# Shaping a minibinder for a Burkholderia Lnb domain protein

Our target is an Lnb N-terminal periplasmic domain-containing protein from Burkholderia, and the sequence here may cover just one domain of it.

Target sequence: MHSSATVEILISDSRSISRGSQFGHAAIAIDGIVYGRAHPGWDVDNIRSYLNRQQTKMQRDTIGYLLNSSEDEKKIIVSEIKRRRHENKPYSLIDNNCSSNIAELLGKAGILAYDPRWQLPGIIAPADLMIGLRHSKRLIGIRRYPKK

The site is built mostly from loops, with contributions from helices and strands. Facing it is an 84-residue minibinder that uses its N-terminal loop, two helices and the loop that follows them.

Starting binder: NGDEGDDGSEEGQRFFRRQIRELGRHMIRKARELLNDPNASRAVLADLLRAIRRHIRAFRGDPAFARIVERLEEAADALEEALQ

Folding the sequences together gives this model.
Amino acid sequence: MHSSATVEILISDSRSISRGSQFGHAAIAIDGIVYGRAHPGWDVDNIRSYLNRQQTKMQRDTIGYLLNSSEDEKKIIVSEIKRRRHENKPYSLIDNNCSSNIAELLGKAGILAYDPRWQLPGIIAPADLMIGLRHSKRLIGIRRYPKK
Amino acid sequence: NGDEGDDGSEEGQRFFRRQIRELGRHMIRKARELLNDPNASRAVLADLLRAIRRHIRAFRGDPAFARIVERLEEAADALEEALQ
């Protein structure tokens, strides 16, 4: 029925107490590992630890969008993450942040994760990803991880 | 866009203030470009307006961003007028 694997896009609510978190956060979970482009670099964590951090320390709700994906597509995404971690391009709210990286990674794997009428590169917030993911033909499930 | 945020240091706070202002200026420049483009679609103008209003909502009332918010409000007004 499905490919042998799924990819989960984790969209977390905004936080008012930390500058830079006002738009929320987006990360991608693949085979139990979460990857997200945070301010200091790529945040890489196991999914249980990542979600607990969002729910307790960060005190924010997270929604997971489960996308049908193949092993080949997952390999493309992970390989590109590795390349970007090595490149270590400077953080930018315009074109090198949490949501821009997720959109580009999915795009490289051929997975449409945003409204195809969206044409403003560099202005993709986590909320924009969420809108696209809700309409993706790859979407096979939504999970909720409420704050504690 | 939204990141884990600053680490509480003055350096981290200055960095994010710069990033927030730079994104604001970027959107203002884009609004000017699109408003002067006779082929710009209404959908693109509406998407930019939404992004600008999100930025305004996030930072209205913070004195560190009062000037950029004022400029963003002017850009949003111009986009709204063009969309009517």
């Amino acid at each position: 029925m499905h490919s042998s694997a799924t990819v989960e896009i984790l969209i977390s609510d905004s936080r008012s107490i930390s500058r830079g978190s006002q738009f929320g956060h987006a990360a991608i979970a693949i085979d139990g590992i979460v990857y997200g482009r945070a301010h200091p670099g790529w945040d890489v964590d196991n999914i249980r630890s990542y979600l607990n951090r969002q729910q307790t320390k960060m005190q924010r709700d997270t929604i997971g969008y489960l996308l049908n994906s193949s092993e080949d597509e997952k390999k493309i995404i992970v390989s590109e993450i590795k390349r970007r971690r090595h490149e270590n391009k400077p953080y930018s709210l315009i074109d090198n942040n949490c949501s821009s990286n997720i959109a580009e990674l999915l795009g490289k794997a051929g997975i449409l994760a945003y409204d195809p009428r969206w044409q403003l590169p560099g202005i993709i917030a986590p909320a924009d990803l969420m809108i696209g993911l809700r309409h993706s033909k790859r979407l096979i499930g939504i999970r909720r991880y409420p704050k504690k | 866009n939204g990141d884990e945020g600053d680490d509480g240091s003055e350096e981290g706070q200055r960095f994010f203030r710069r990033q927030i202002r730079e994104l604001g200026r970027h959107m203002i420049r884009k609004a000017r470009e699109l408003l002067n483009d006779p082929n710009a679609s209404r959908a693109v103008l509406a998407d930019l307006l939404r992004a600008i209003r999100r930025h305004i909502r996030a930072f209205r009332g913070d004195p560190a961003f009062a000037r950029i918010v004022e400029r963003l409000e002017e850009a949003a007004d111009a986009l709204e007028e063009a969309l009517q």

All binding effects we discuss are estimated from computed structures, and none has been checked by experiment. Each mutant is made from the best binder so far, the current lead, and compared with it. Mutations carry forward only when they improve on that lead.

## The two helices and the N-terminal loop

We begin in the binder's second helix with arginine 50 to methionine, a predicted loss. Arg50 rests against the target's Trp118, and arginine's flat, charged end often suits an aromatic ring. The mutant cannot be placed reliably on the target, so that explanation is tentative.

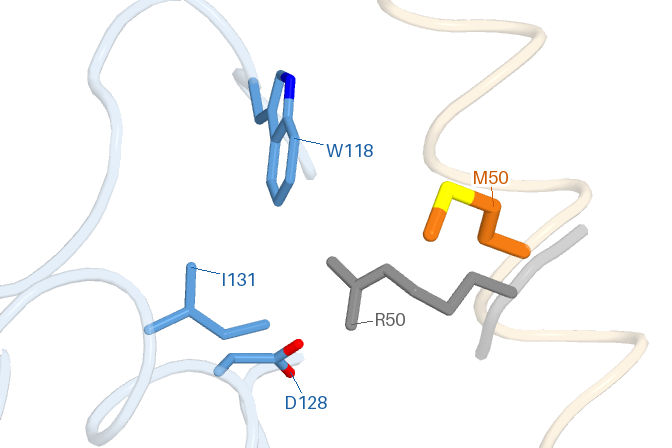
Arginine 50 to methionine near target Trp118, Asp128 and Ile131, with the old side chain gray, the new one orange and target residues blue. The close-ups each come from a single predicted structure, whose polar contacts are dashed; the discussion ignores those that don't recur across predictions.

In the first helix, histidine 26 to asparagine is predicted to be severely damaging. The histidine ring lies against the target's Ile94 and Ile123. A smaller, polar amide may cover these hydrophobic side chains poorly, though we have no dependable model of its contacts.

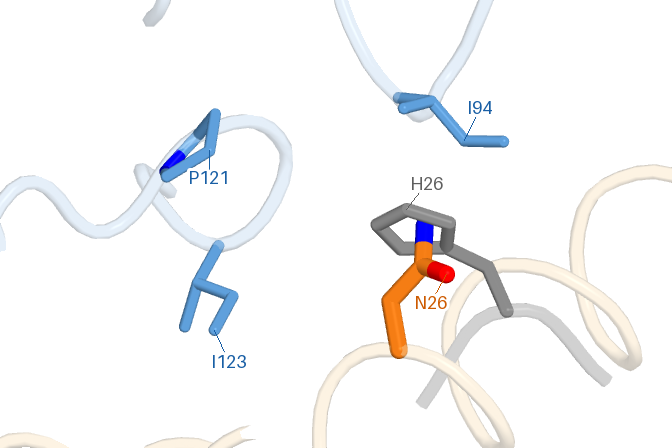
Histidine 26 to asparagine, with target Ile94, Pro121 and Ile123.

Aspartate 3 to phenylalanine, in the N-terminal loop, is predicted to be tolerated. Asp3 only grazes the surface around the target's His25 and His39. Phe3 reaches target Leu93 and hydrogen-bonds through its backbone to His25, yet these contacts bring no net advantage.

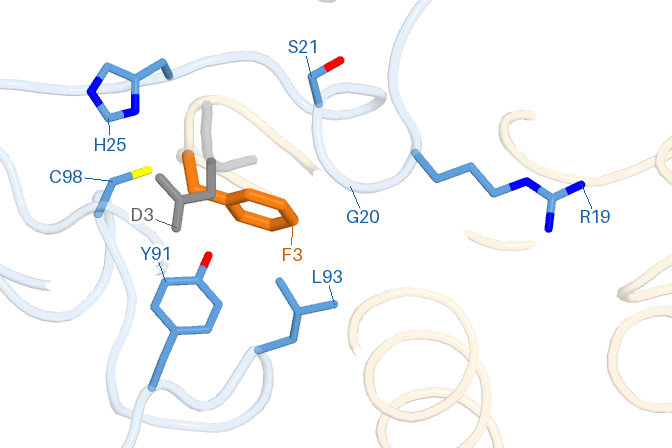
Aspartate 3 to phenylalanine, with target residues including Ser21, His25 and Leu93.

Back in the first helix, phenylalanine 15 to valine gives a far poorer predicted binder. Phe15 sits against the rings of the target's His39 and Tyr91. The mutant's placement is uncertain, but valine is probably too short to reach both, and its branched side chain is less suited to a helix.

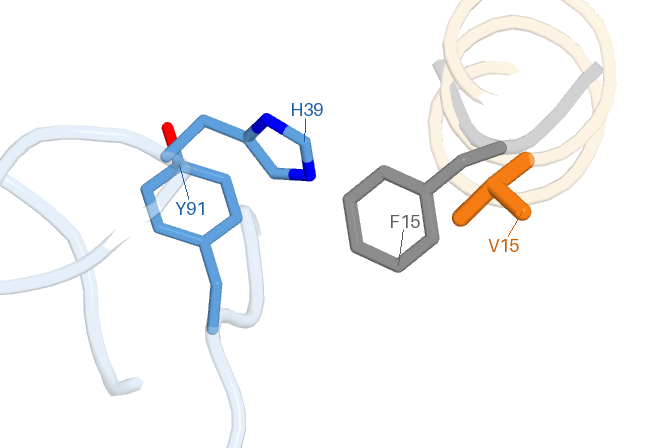
Phenylalanine 15 to valine, with the mutant laid onto the earlier design's pose beside target His39 and Tyr91.

Next door, phenylalanine 16 to tryptophan is a predicted gain and becomes the current lead. Both rings contact the target's Gly20, His39 and Tyr91, but tryptophan trades Arg19 for Leu93. The larger ring plausibly covers this patch more fully. Contacts also shift elsewhere: binder Gln19 gains a hydrogen bond to the target's Tyr91 backbone, and the N-terminal loop exchanges one salt bridge for another.

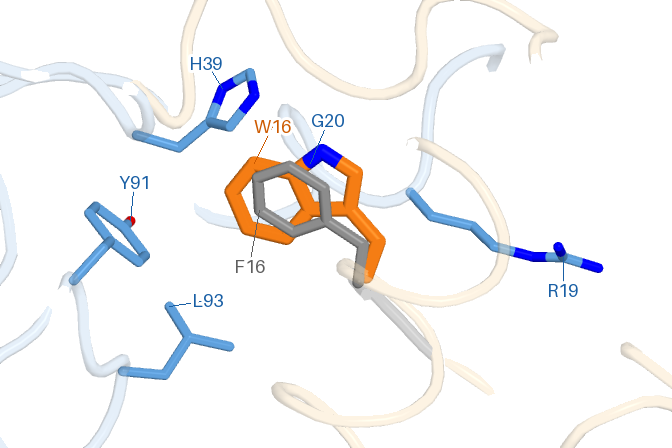
Phenylalanine 16 to tryptophan, with target Arg19, Gly20, His39, Tyr91 and Leu93.

Now we pair glutamate 4 to proline in the loop with alanine 58 to lysine in the second helix, and the combination is computed to be unfavorable. Position 4 moves from the target's Met58 to His25, and binder Asp3 loses its salt bridge to target Arg53. Where Ala58 only brushes target Gln22, Lys58 hydrogen-bonds to that residue's backbone and contacts Phe23. Proline may redirect the loop, but either mutation could be responsible.

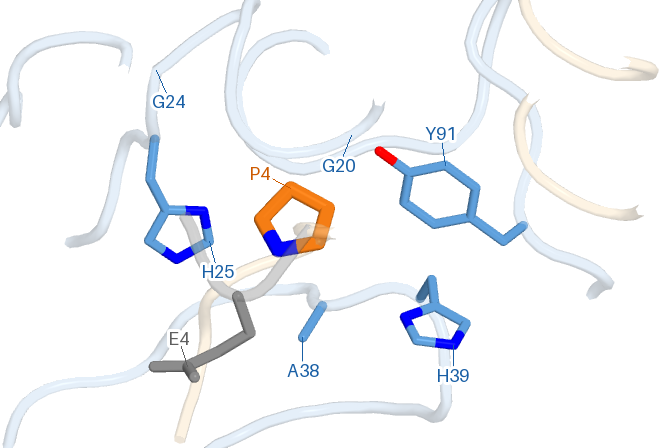
Glutamate 4 to proline, with the old binder laid onto the new pose near target His25, Ala38 and His39.

## Along the helical faces

Leucine 23 to alanine, in the first helix, leaves predicted binding about the same. Alanine gives up most of leucine's contact with the target's Leu93 and Ile94. Meanwhile binder Arg54 and Ala58 settle against target Phe23, which may compensate.

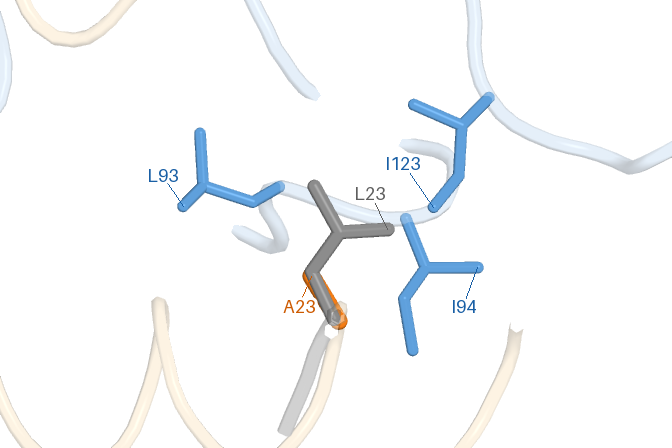
Leucine 23 to alanine, with target Leu93, Ile94 and Ile123.

In the same helix, arginine 17 to alanine is predicted to be advantageous, and we carry it forward. Arg17 holds a positive charge near the target's Arg19, whereas alanine is neutral and scarcely reaches it. Relief of repulsion is the likely reason, although the binder's N-terminal contacts also rearrange.

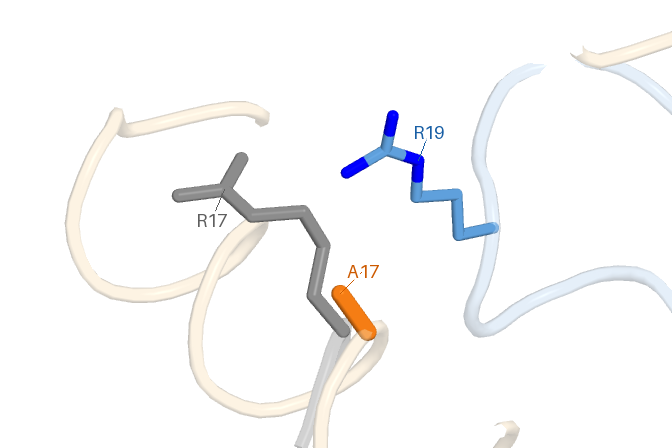
Arginine 17 to alanine, beside target Arg19.

Valine 44 to isoleucine, in the second helix, is computed to be neutral. Both side chains lie against the target's Gln119 and Leu120, so the extra carbon finds no new partner. The current lead keeps valine.

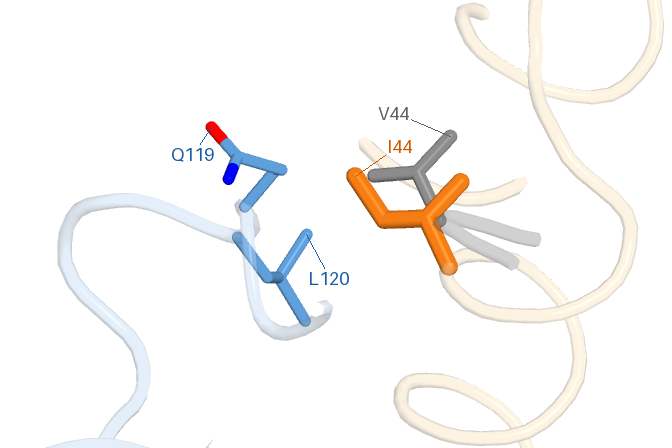
Valine 44 to isoleucine, with target Gln119 and Leu120.

Further along that helix, alanine 51 to lysine makes a better predicted binder, which takes over as the current lead. Alanine has no consistent partner. Lysine stretches along the target's Pro121 and Ile123 and hydrogen-bonds to the Ile123 backbone. Its hydrocarbon stem and polar tip seem well matched to a loop offering both hydrophobic surface and accessible backbone.

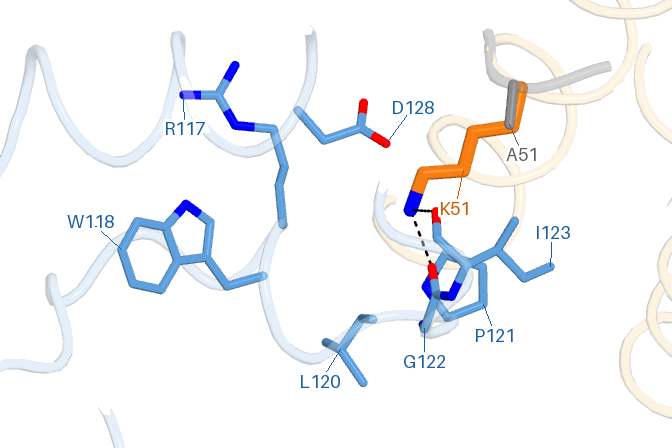
Alanine 51 to lysine, with target residues including Leu120, Pro121, Ile123 and Asp128.

## Around the target's Arg19

Glutamine 19 to methionine in the first helix, together with phenylalanine 65 to aspartate in the loop after the second, is predicted to be tolerated. Met19 still contacts the target's Tyr91 and Leu93 but lacks glutamine's hydrogen bonds to their backbones. Asp65 replaces a ring resting on target Arg19 with a salt bridge. The two effects may cancel or may both be small, and neither mutation is kept.

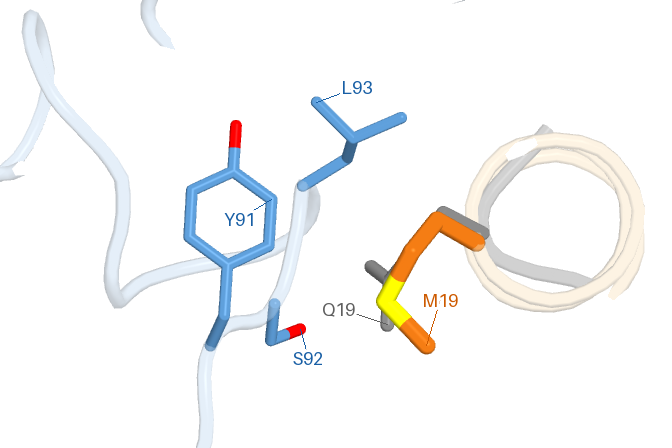
Glutamine 19 to methionine, with target Tyr91, Ser92 and Leu93.

Aspartate 6 to serine, in the N-terminal loop, is computed to be favorable and joins the current lead. Asp6 hydrogen-bonds to the target's Ser18 and the Gly20 backbone. Ser6 uses its own backbone to bond with Ser18 and the backbone of Arg19. The smaller, neutral residue may let the loop seat better: binder Gly2 now bonds to target Arg60, binder Asp3 meets target His25 and Ala38, and binder Glu4 no longer sits near the like-charged target Asp43.

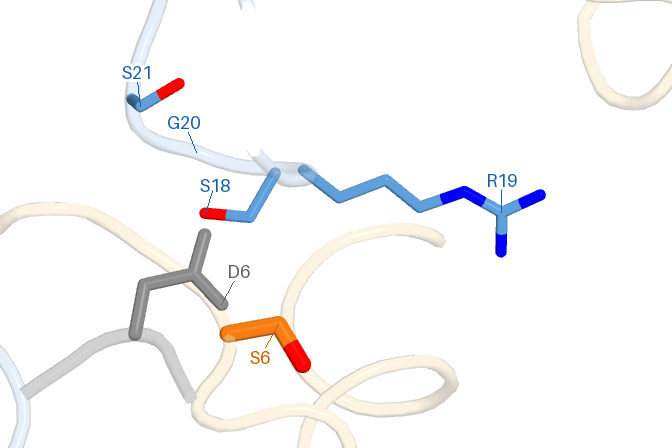
Aspartate 6 to serine, with target Ser18, Arg19, Gly20 and Ser21.

Aspartate 62 to arginine, in the loop after the second helix, is a predicted loss. Asp62 forms a salt bridge with the target's Arg19, while Arg62 makes only glancing contact with Arg19 and Gln22. As at binder position 17, positive charge appears unwelcome near this arginine.

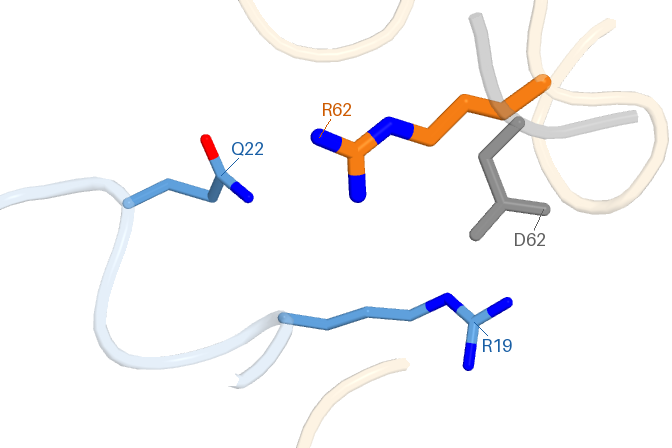
Aspartate 62 to arginine, with target Arg19 and Gln22.

## The N-terminal loop and the second helix

Combining glycine 2 to tryptophan with lysine 51 to arginine produces a large predicted loss. Trp2 lacks glycine's backbone hydrogen bond to the target's Arg60 and hardly reaches His25, while binder Asp3 loses its hold on target Ala38 and His39. Arg51 keeps lysine's contacts with target Ile123, shifts a hydrogen bond from the Leu120 backbone to that of Gly122, and adds a salt bridge to Asp128. That pattern suggests the bulky tryptophan disturbs the loop, but neither mutation is tested alone.

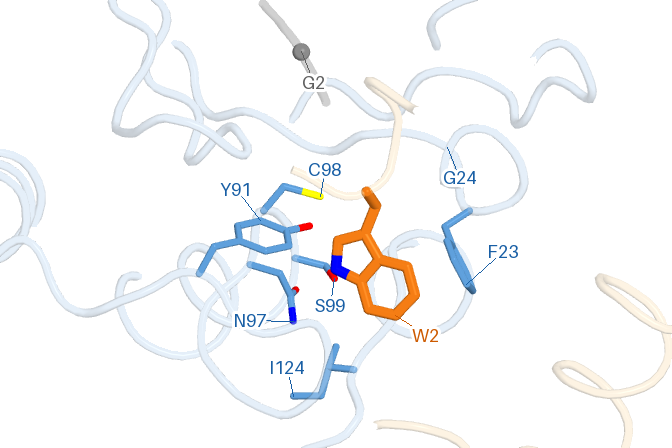
Glycine 2 to tryptophan, with the old binder laid onto the new pose near target Phe23, Gly24, Tyr91 and Cys98.

Aspartate 3 to glutamate gives a poorer predicted binder. In the current lead, Asp3 nestles against the target's His25 and Ala38 and hydrogen-bonds to both the side chain and backbone of His39. Glu3 bonds to target Tyr91 instead. With the charge unchanged, geometry is the likely issue. Phenylalanine's earlier tolerance comes from a design in which Asp3 has no such bonds to lose.

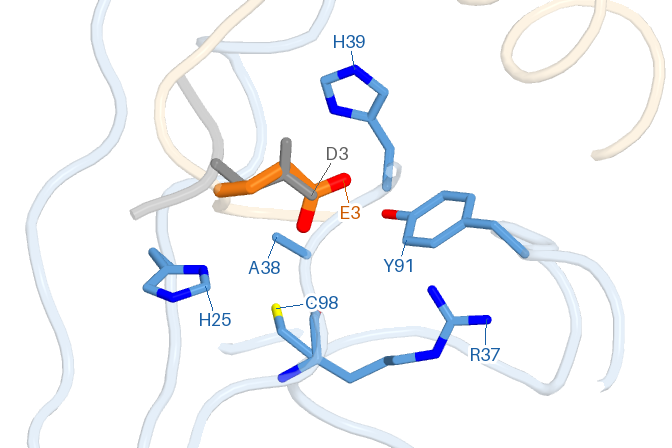
Aspartate 3 to glutamate, with target residues including His25, Ala38, His39 and Tyr91.

Arginine 50 to methionine comes up again, and in this background it is predicted to be tolerated. Arg50 now forms a salt bridge with the target's Asp128, which methionine only skims. Perhaps binder Lys51 now secures this region, though the contacts do not settle why the outcome differs. Arginine stays.

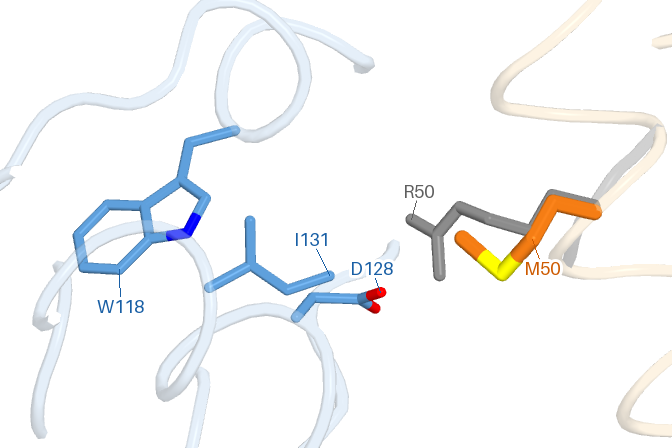
Arginine 50 to methionine, with target Trp118, Asp128 and Ile131.

Glutamate 4 to aspartate with valine 44 to leucine is a predicted gain, and both are kept. Asp4 retains glutamate's contacts with the target's Ser18 and Met58, adds Ile17, and forms salt bridges with Arg15 and Arg60. Leu44 keeps target Gln119 and Leu120 and also reaches Trp118. Better charge placement and wider hydrophobic contact could both help, and we cannot divide the credit.

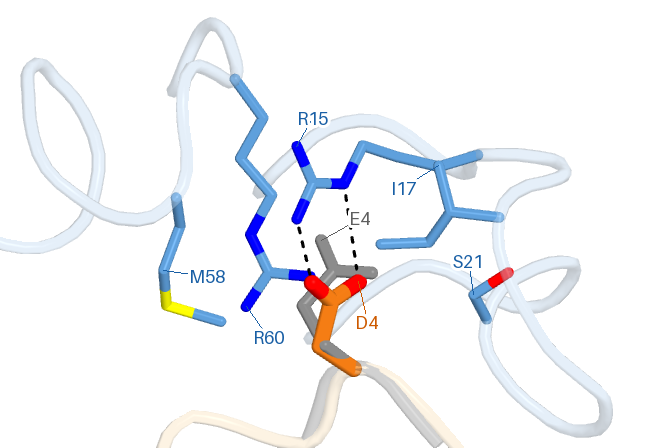
Glutamate 4 to aspartate, with target Arg15, Ile17, Ser21, Met58 and Arg60.

## The whole interface

That mutant is the best of the series, a far better predicted binder than the start, with a confidently modeled interface. It differs from the start by Asp4, Ser6, Trp16, Ala17, Leu44 and Lys51.

Final binder: NGDDGSDGSEEGQRFWARQIRELGRHMIRKARELLNDPNASRALLADLLRKIRRHIRAFRGDPAFARIVERLEEAADALEEALQ

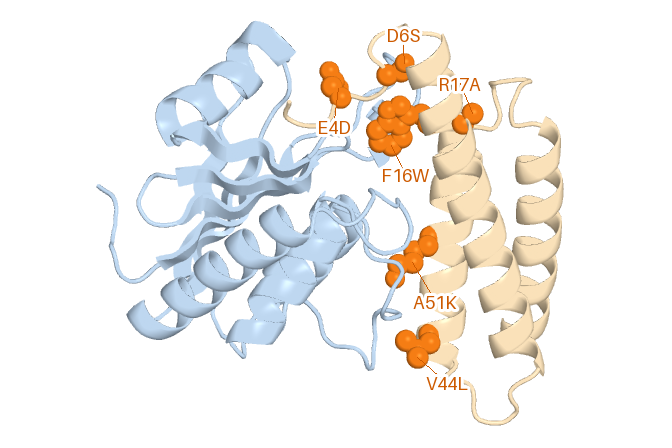
The final complex, with the target pale blue, the binder pale orange and side chains that differ from the start as orange spheres.

So what does this target want? On the binder's first helix, the predictions favor rings: Phe15 and Trp16 against the target's His39 and Tyr91, and His26 against its Ile94 and Ile123. Shrinking binder position 15 or 26 is predicted to be very costly, whereas position 23 accepts alanine. On the second helix, they favor Lys51 reaching the target's Ile123 backbone, and possibly Leu44 against its Trp118.

In the N-terminal loop, the predictions favor compact residues: Ser6 for backbone pairing, Asp3 bonded to target His39 and, on the evidence of paired mutations only, Gly2 and Asp4 near target Arg60. Bulk at binder position 2 and proline at 4 are suspect. Finally, they favor keeping positive charge away from the target's Arg19, with a small neutral residue at binder position 17 and an acidic one at 62.